Mutating a nanobody against a Thermoprotei methyltransferase domain protein

The starting design was a nanobody of 118 residues that rested all three of its binding loops, CDR1, CDR2 and CDR3, on a methyltransferase small domain-containing protein from Thermoprotei. All structures and binding effects described here came from computation, not experiment. Residues are numbered sequentially along each chain, not by an antibody scheme.

Target sequence: MNEIILSIDDLKIKFCKQVYQPSDDSYLLYDTVKQLKLKGKIAEVGSGTGLITLMLAHNNLVIASDLNIMAAKCTLENLKNNNLDDNVDVLCCDNLTPIRDGEIFDYIVFNPPYIPTKTINEEDISWSGGKEGIEVTINFLKESIKRLKQSGRIVCVLSSIMNLKALTKYIEELGYKTKILTKKNFFFETLYVVIIEKPSI

Starting nanobody: EVQLVESGGRLVRTGGSLRLSCAASGSTFRISSMGWFRQAPGKEREVVALIDLNRPLTWHADFVKGRFTISRDNAKNTVYLQMNSLKPEDTAVYYCAAEFLRSDRLYWGQGTQVTVSS

Backbone model:
């Protein structure tokens, strides 16, 4: 068996070489985001195989980005194979850096690498979160708020293996609050899907 | 379907070393994590070590820390337990287990007997 194709809902998603296979974090995010029934202009950072992007593309204009060129190609191939590429722009870039600052996105979705590491390197890019597991997520937040509408929201995965106390404090310092949508326990960790948004005035 | 086949259990003397193997076959892309459990006669099954198949996460029970090491070879779909400084209380049937993606169900191997003699 040389090729793995995931069937989920009405989607068929090919797993690609050198691209993070959907795992517990991916599926928790998928199920949570599906229930939110998001509408608007949406970015997904770290699209990987495109699992989340493809689900969102049915009803939304989507920008999908990945730092890994193999992941960006995989996302695009899966979009084409499912006839969903008309609604999606796929970028190989760091976070959303090619997108001008401004109130652009209604939602930004991210499944971060969050394993605590001293450094981030090519071998580790799909799961290395940097210091205390939060460095990559902090960098994502800095870039995302520049492009998020005032009423916009960030939906992302967090793990109990990250320094969640420090991350939550940083989010509050940015002027945002964190709300847990879904929580699930696994062998190594508790995974959360959270919404990050401005508090009500 | 997934099958788990353990091997490597045998009789060893106190202070000795042993390496257990668990080969997974079938729809192995559905497995997120694997582990080693053990059950001594008259005791409940207990977790020994766990490994994530995609990320560099491992866990070892306190009673084996410094003596046992879990590892994996994804090319062979195989997980290992390196057991050093064996003690008579390590005598048990050792089971391989797998945690499935999108499932609460565990899959179990048939077990392999480890016996540590004085």
């Amino acid at each position: 068996m040389n090729e793995i194709i995931l069937s989920i809902d009405d989607l068929k998603i090919k797993f690609c070489k050198q691209v993070y296979q959907p795992s517990d974090d991916s599926y928790l995010l998928y199920d949570t985001v599906k229930q939110l029934k998001l509408k608007g202009k949406i970015a997904e950072v770290g699209s990987g195989t495109g699992l989340i992007t493809l689900m969102l593309a049915h009803n939304n204009l989507v920008i999908a980005s990945d730092l890994n060129i193999m992941a960006a190609k995989c996302t695009l191939e899966n979009l084409k194979n499912n006839n969903l590429d008309d609604n999606v722009d796929v970028l190989c870039c760091d976070n959303l850096t090619p997108i001008r600052d401004g109130e652009i996105f209604d939602y930004i979705v991210f499944n971060p690498p969050y394993i605590p590491t001293k450094t981030i390197n090519e071998e580790d890019i799909s799961w290395s979160g940097g210091k205390e597991g939060i460095e990559v997520t902090i960098n994502f937040l800095k870039e995302s708020i520049k492009r998020l509408k005032q009423s916009g929201r960030i939906v992302c995965v967090l793990s109990s293996i990250m320094n969640l106390k420090a991350l939550t404090k940083y989010i509050e310092e940015l002027g945002y609050k964190t709300k847990i949508l879904t929580k699930k326990n696994f062998f190594f960790e508790t995974l959360y899907v959270v919404i990050i948004e401005k508090p009500s005035i | 379907e997934v099958q788990l086949v353990e091997s490597g259990g045998r009789l060893v003397r106190t202070g000795g070393s042993l390496r257990l193997s668990c080969a997974a076959s079938g729809s192995t892309f559905r497995i997120s994590s694997m582990g080693w459990f053990r059950q001594a006669p008259g005791k409940e099954r207990e977790v020994v070590a766990l490994i994530d198949l995609n990320r560099p996460l491992t866990w070892h029970a306190d009673f084996v820390k410094g003596r046992f090491t879990i590892s994996r070879d994804n090319a062979k779909n195989t997980v290992y337990l390196q057991m050093n400084s064996l003690k008579p209380e390590d005598t048990a049937v050792y089971y391989c287990a797998a945690e499935f993606l999108r499932s609460d169900r565990l899959y179990w191997g048939q077990g392999t007997q480890v016996t540590v003699s004085s």

The binder's Ser33, Leu50, Asp52, Leu57, Trp59, Glu99 and Leu106 gathered around two neighbouring rings, target Phe187 and Phe188. Binder Ser32 formed a hydrogen bond with target Asp24, and binder Leu101 and Arg102 lay against target Tyr27. Salt bridges joined binder Arg55 to target Glu189 and binder Arg102 to target Asp31. Each trial mutated the best nanobody so far, called the incumbent, and was judged against it.

The first trial, Arg55Met in CDR2, was predicted to make the binder stick far less tightly. The arginine had paired with target Glu189, hydrogen-bonded to target Tyr114 and leaned on target Ile115 and Trp127. With methionine, the binder could not be placed reliably. Methionine is long but uncharged, so the arginine's polar interactions were probably what was missed.

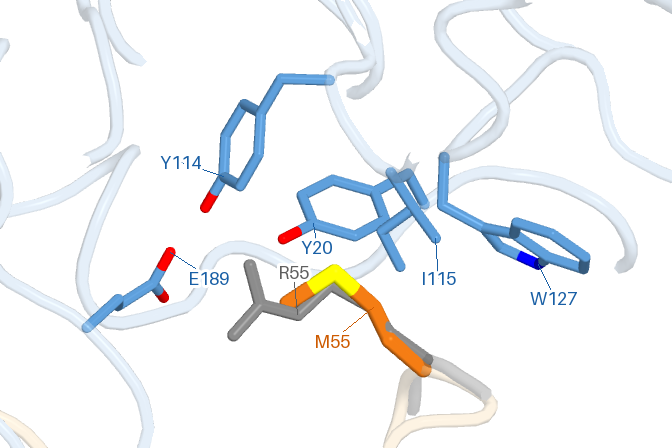
Arg55Met with target Tyr20, Tyr114, Ile115, Trp127 and Glu189, showing the old side chain in gray, the new in orange and target residues in blue. Only one of the repeated predictions is pictured each time, with dashes for its possible hydrogen bonds; the text counts only contacts that most of the models share.

Taken alone, the Leu101Ala variant was expected to bind about as tightly as the incumbent, which stayed. This CDR3 leucine had touched target Ser23, Asp24 and Tyr27, and alanine still reached the last two. New contacts, from binder Phe29 to target Phe15 and binder Arg102 to target Ile8, may have offset the lost bulk.

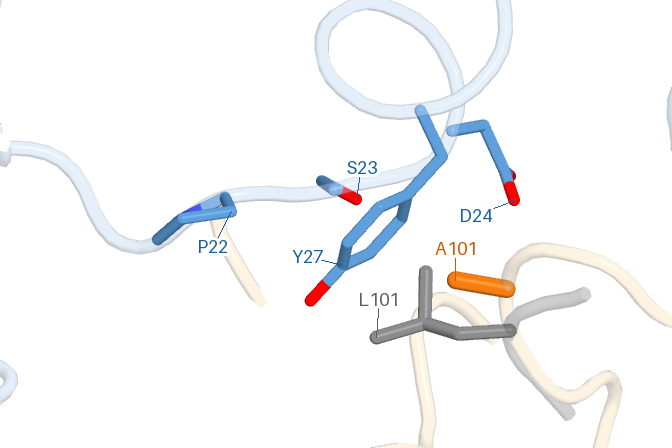
Leu101Ala with target Pro22, Ser23, Asp24 and Tyr27.

When it came to Glu99Trp in CDR3, predicted binding stayed about where it was. Tryptophan removed a negative charge close to target Asp24 and still met target Phe187, but binder Ser33 lost its contact with that ring. Benefit and cost may have cancelled, and the mutation was not kept.

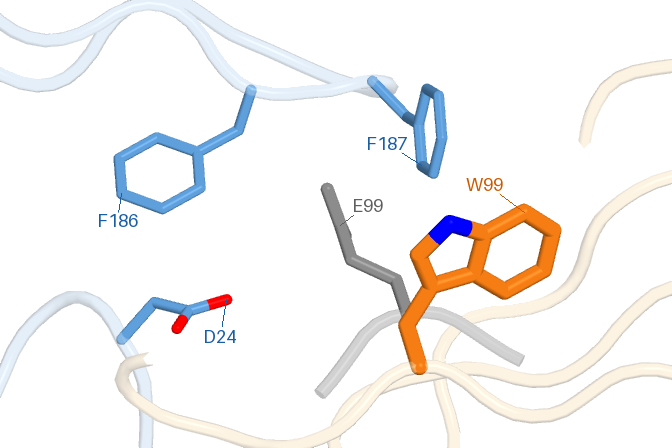
Glu99Trp with target Asp24, Phe186 and Phe187.

Put simply, Asn54Leu left the modelled binder sticking much as before. The CDR2 asparagine had only grazed target Trp127, whereas leucine settled against target Gln21. A hydrophobic side chain probably gained little from so polar a partner, and the incumbent stood.

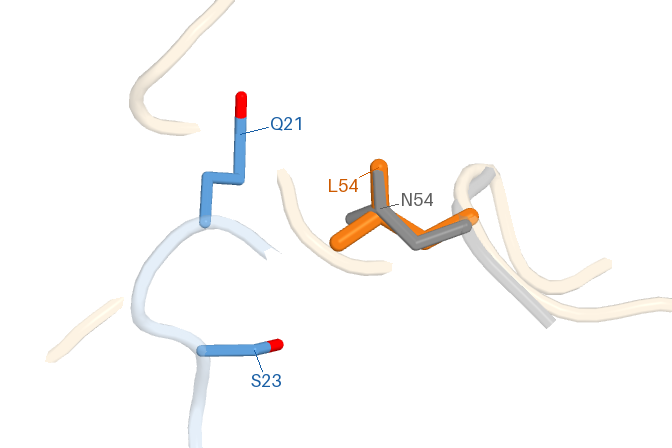
Asn54Leu with target Gln21 and Ser23.

The Phe29Tyr/Thr58Glu variant was predicted to bind about as tightly as the incumbent and was set aside. In CDR1, tyrosine kept the phenylalanine's contact with target Ile4 and added target Phe15. In CDR2, glutamate merely brushed target Phe188, as threonine had, while binder Trp59 lost its contact with that ring.

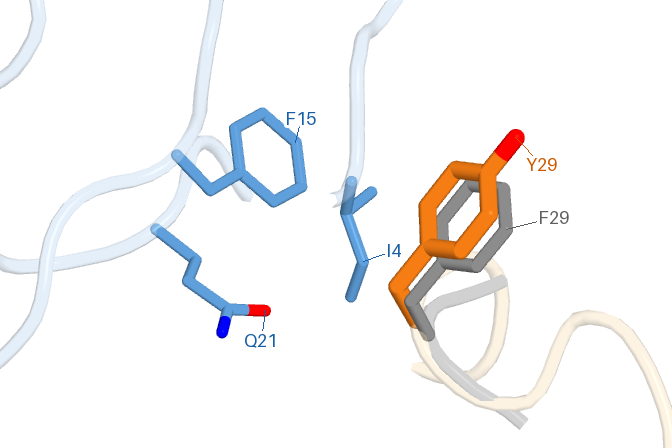
Phe29Tyr with target Ile4, Phe15 and Gln21.

With Pro56Ser, computed binding got worse, so proline stayed. Its ring had rested on target Trp127, while serine found no lasting partner. Because proline also restricts the backbone, the cost could have come from a looser CDR2 as well as from lost packing.

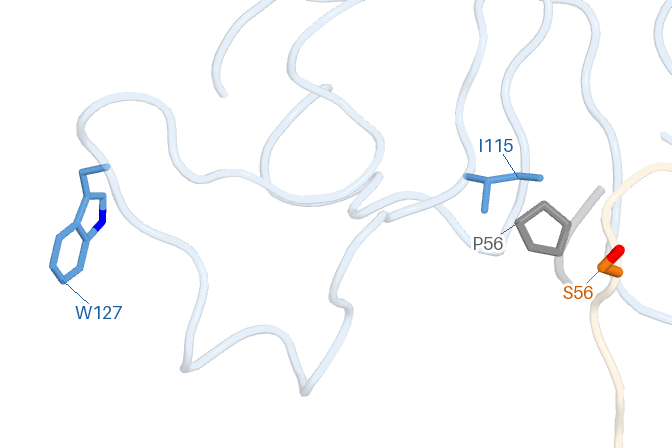
Pro56Ser with target Ile115 and Trp127.

Thr58Ala left the binder's predicted grip essentially unchanged and was not adopted. Alanine, like threonine and glutamate before it, only skimmed target Phe188, suggesting that this side chain contributed little to the interface.

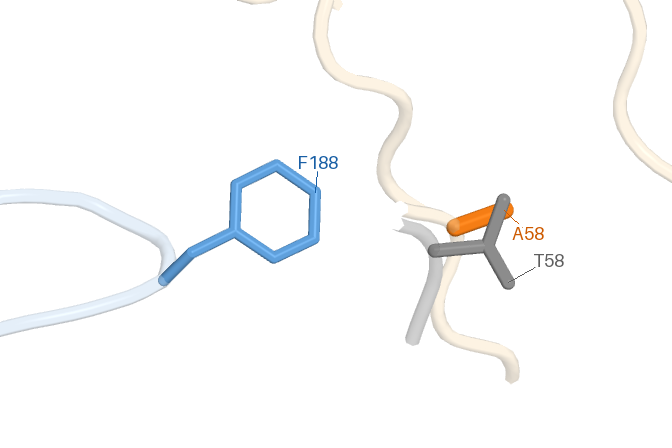
Thr58Ala with target Phe188.

The Ser33Trp/Arg102Ala variant was expected to bind less tightly than the incumbent and was dropped. Tryptophan in CDR1 touched target Phe187 and Phe188, as serine had, but alanine in CDR3 gave up the arginine's contacts with target Tyr27 and Asp31. Binder Ser32, Arg55 and Glu99 also lost their respective interactions with target Asp24, Ile115 and Phe187. Crowding at position 33, the missing arginine or both could have been responsible.

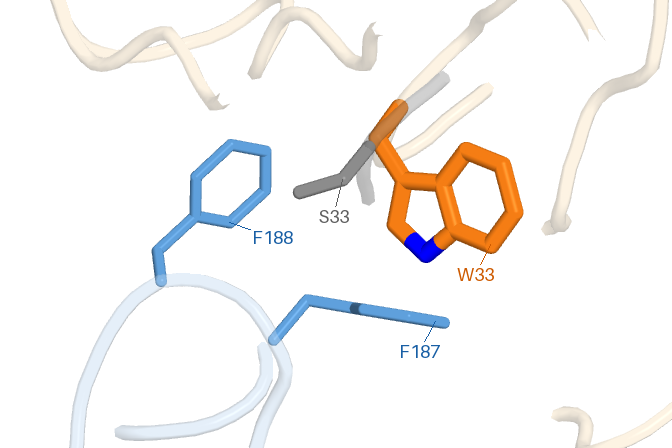
Ser33Trp with target Phe187 and Phe188.

As for Phe29Met, modelled binding held roughly level, and the incumbent remained. Methionine let go of target Ile4, and the binder shifted so that its Arg30 hydrogen-bonded to target Gln21 and the backbone of target Pro22. In an apparently even exchange, binder Ser32, Arg55 and Trp59 lost their respective interactions with target Asp24, Trp127 and Phe188.

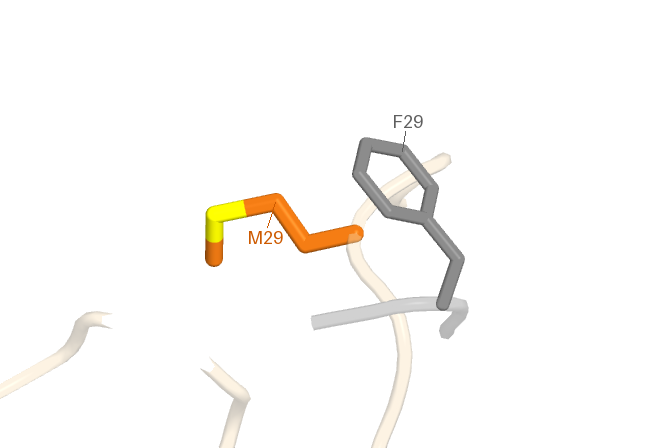
Phe29Met, with the old binder laid onto the new pose and no target residue near enough to draw.

Ser32Asp in CDR1 was predicted to make the binder stick far less tightly and was rejected. Serine had hydrogen-bonded to target Asp24, and the variant had no dependable binding position. Phe29Met had lost that bond at no net cost, so the likelier cause was repulsion between two aspartates.

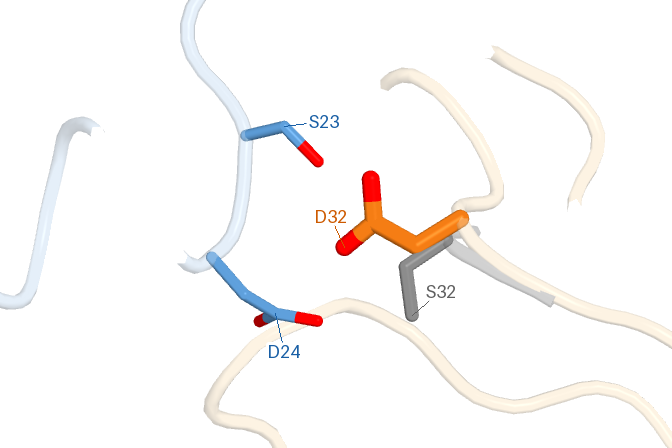
Ser32Asp, with the variant laid onto the earlier design's pose beside target Ser23 and Asp24.

The Glu99Trp/Arg102Lys variant was computed to bind less tightly than the incumbent and was discarded. Tryptophan again met target Phe187, and lysine kept the contact with target Tyr27 but not the salt bridge to target Asp31. Binder Ser33 came away from target Phe187, and binder Arg55 from target Trp127. Since Glu99Trp alone had been neutral, suspicion fell on the lysine or on the combination.

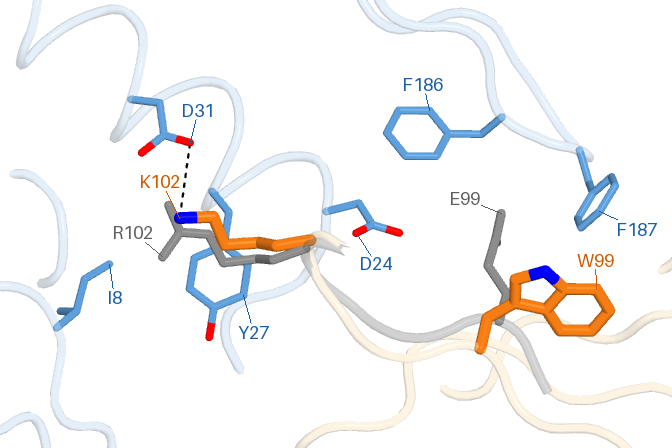
Glu99Trp/Arg102Lys with target Ile8, Asp24, Tyr27, Asp31, Phe186 and Phe187.

When it came to Phe100Ile/Leu101Ile in CDR3, predicted binding got better, and the variant became the incumbent. Binder Phe100 had made no stable contact, whereas its replacement lightly touched target Asp24. Binder Ile101 retained the leucine's partners, target Ser23, Asp24 and Tyr27, and the backbone of binder Arg102 gained a hydrogen bond to target Asp24. The beta-branched isoleucines may have seated the loop better, though neither could be credited separately.

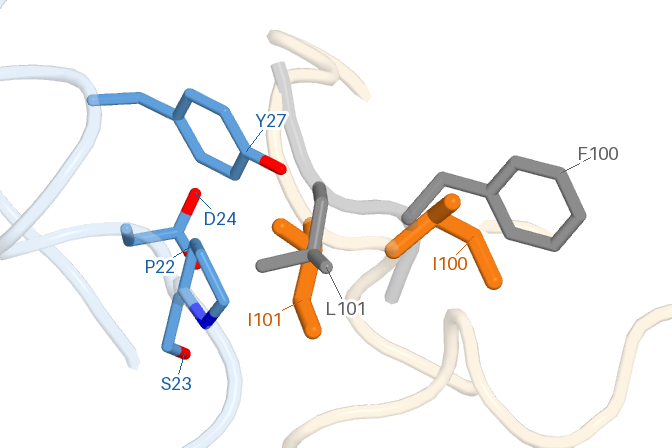
Phe100Ile/Leu101Ile with target Pro22, Ser23, Asp24 and Tyr27.

Put simply, Leu57Phe in CDR2 made the modelled binder stick more tightly, and it was carried forward. In the incumbent, leucine had lain against target Phe188; the larger ring also reached target Ile161, plausibly covering more hydrophobic surface. Binder Arg30 gained a hydrogen bond to the backbone of target Pro22, the backbone of binder Ser103 gained one to target Lys184, and binder Arg102 met target Ile8. Binder Pro56 left target Trp127 and the salt bridge to target Asp31 broke, so neither contact appeared indispensable.

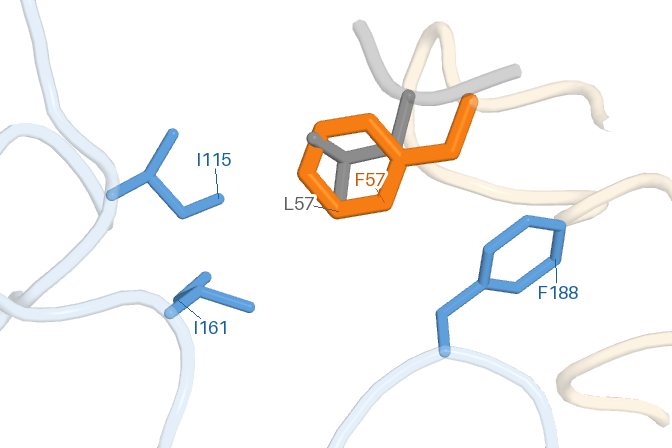
Leu57Phe with target Ile115, Ile161 and Phe188.

Added on its own, Leu53Phe gave a variant expected to bind more tightly than the incumbent, which it replaced. Neither side chain at this CDR2 position made lasting contact with the target. Elsewhere, binder Ser32 recovered its hydrogen bond to target Asp24, while binder Ile101 and the backbone of binder Arg102 lost their interactions with that aspartate. These contacts did not clearly explain the gain.

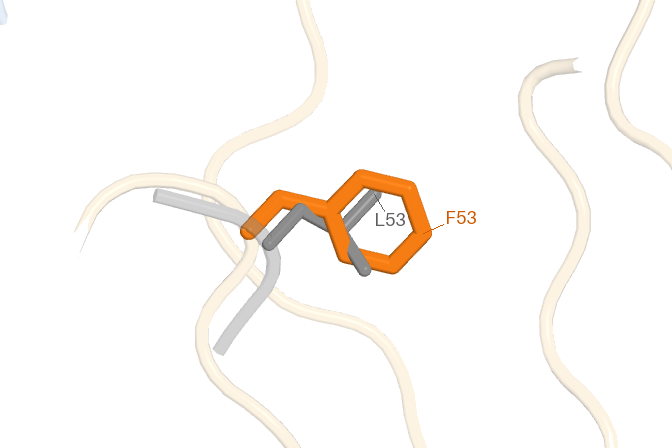
Leu53Phe, with no target residue near enough to draw.

With Ser33Thr, predicted binding got far worse, and serine was retained. Both side chains touched target Phe187 and Phe188, but the variant lost the hydrogen bond between the backbone of binder Ser103 and target Lys184. The extra methyl group may have crowded a snug site, although the contacts alone did not account for so large a loss.

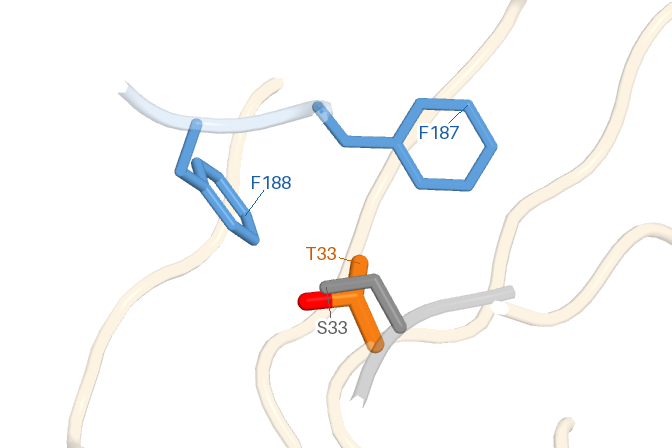
Ser33Thr with target Phe187 and Phe188.

The best design overall therefore carried Leu53Phe/Leu57Phe/Phe100Ile/Leu101Ile. It was predicted to bind far better than the starting nanobody, and its interface was modelled with confidence.

Final nanobody: EVQLVESGGRLVRTGGSLRLSCAASGSTFRISSMGWFRQAPGKEREVVALIDFNRPFTWHADFVKGRFTISRDNAKNTVYLQMNSLKPEDTAVYYCAAEIIRSDRLYWGQGTQVTVSS

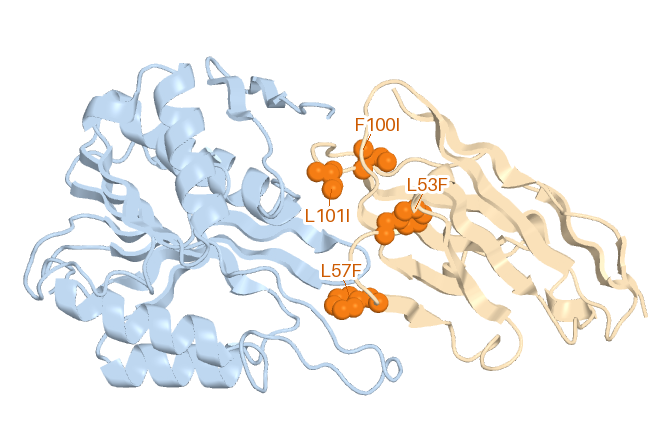
The final complex, with the target in pale blue, the binder in pale orange and side chains that differ from the start as orange spheres.

The predictions favored a binder that enclosed target Phe187 and Phe188 with hydrophobic side chains at positions 37, 50 and 106, a small serine at 33, and an aromatic ring at 57 that also reached target Ile161. They favored isoleucines together at binder positions 100 and 101, near target Asp24 and Tyr27, and phenylalanine at 53, perhaps for an indirect effect on the loop.

Around that core, the preferred polar residues were binder Arg55 opposite target Glu189 and binder Ser32 beside target Asp24. The final model also had binder Arg102 against target Leu6 and Tyr27, and binder Ser103 and Asp104 holding target Lys184. The predictions argued most strongly against removing the positive charge at binder position 55, placing an acid at 32 or enlarging Ser33. They also disfavored serine in place of Pro56 and, on the evidence of double mutations only, replacing Arg102.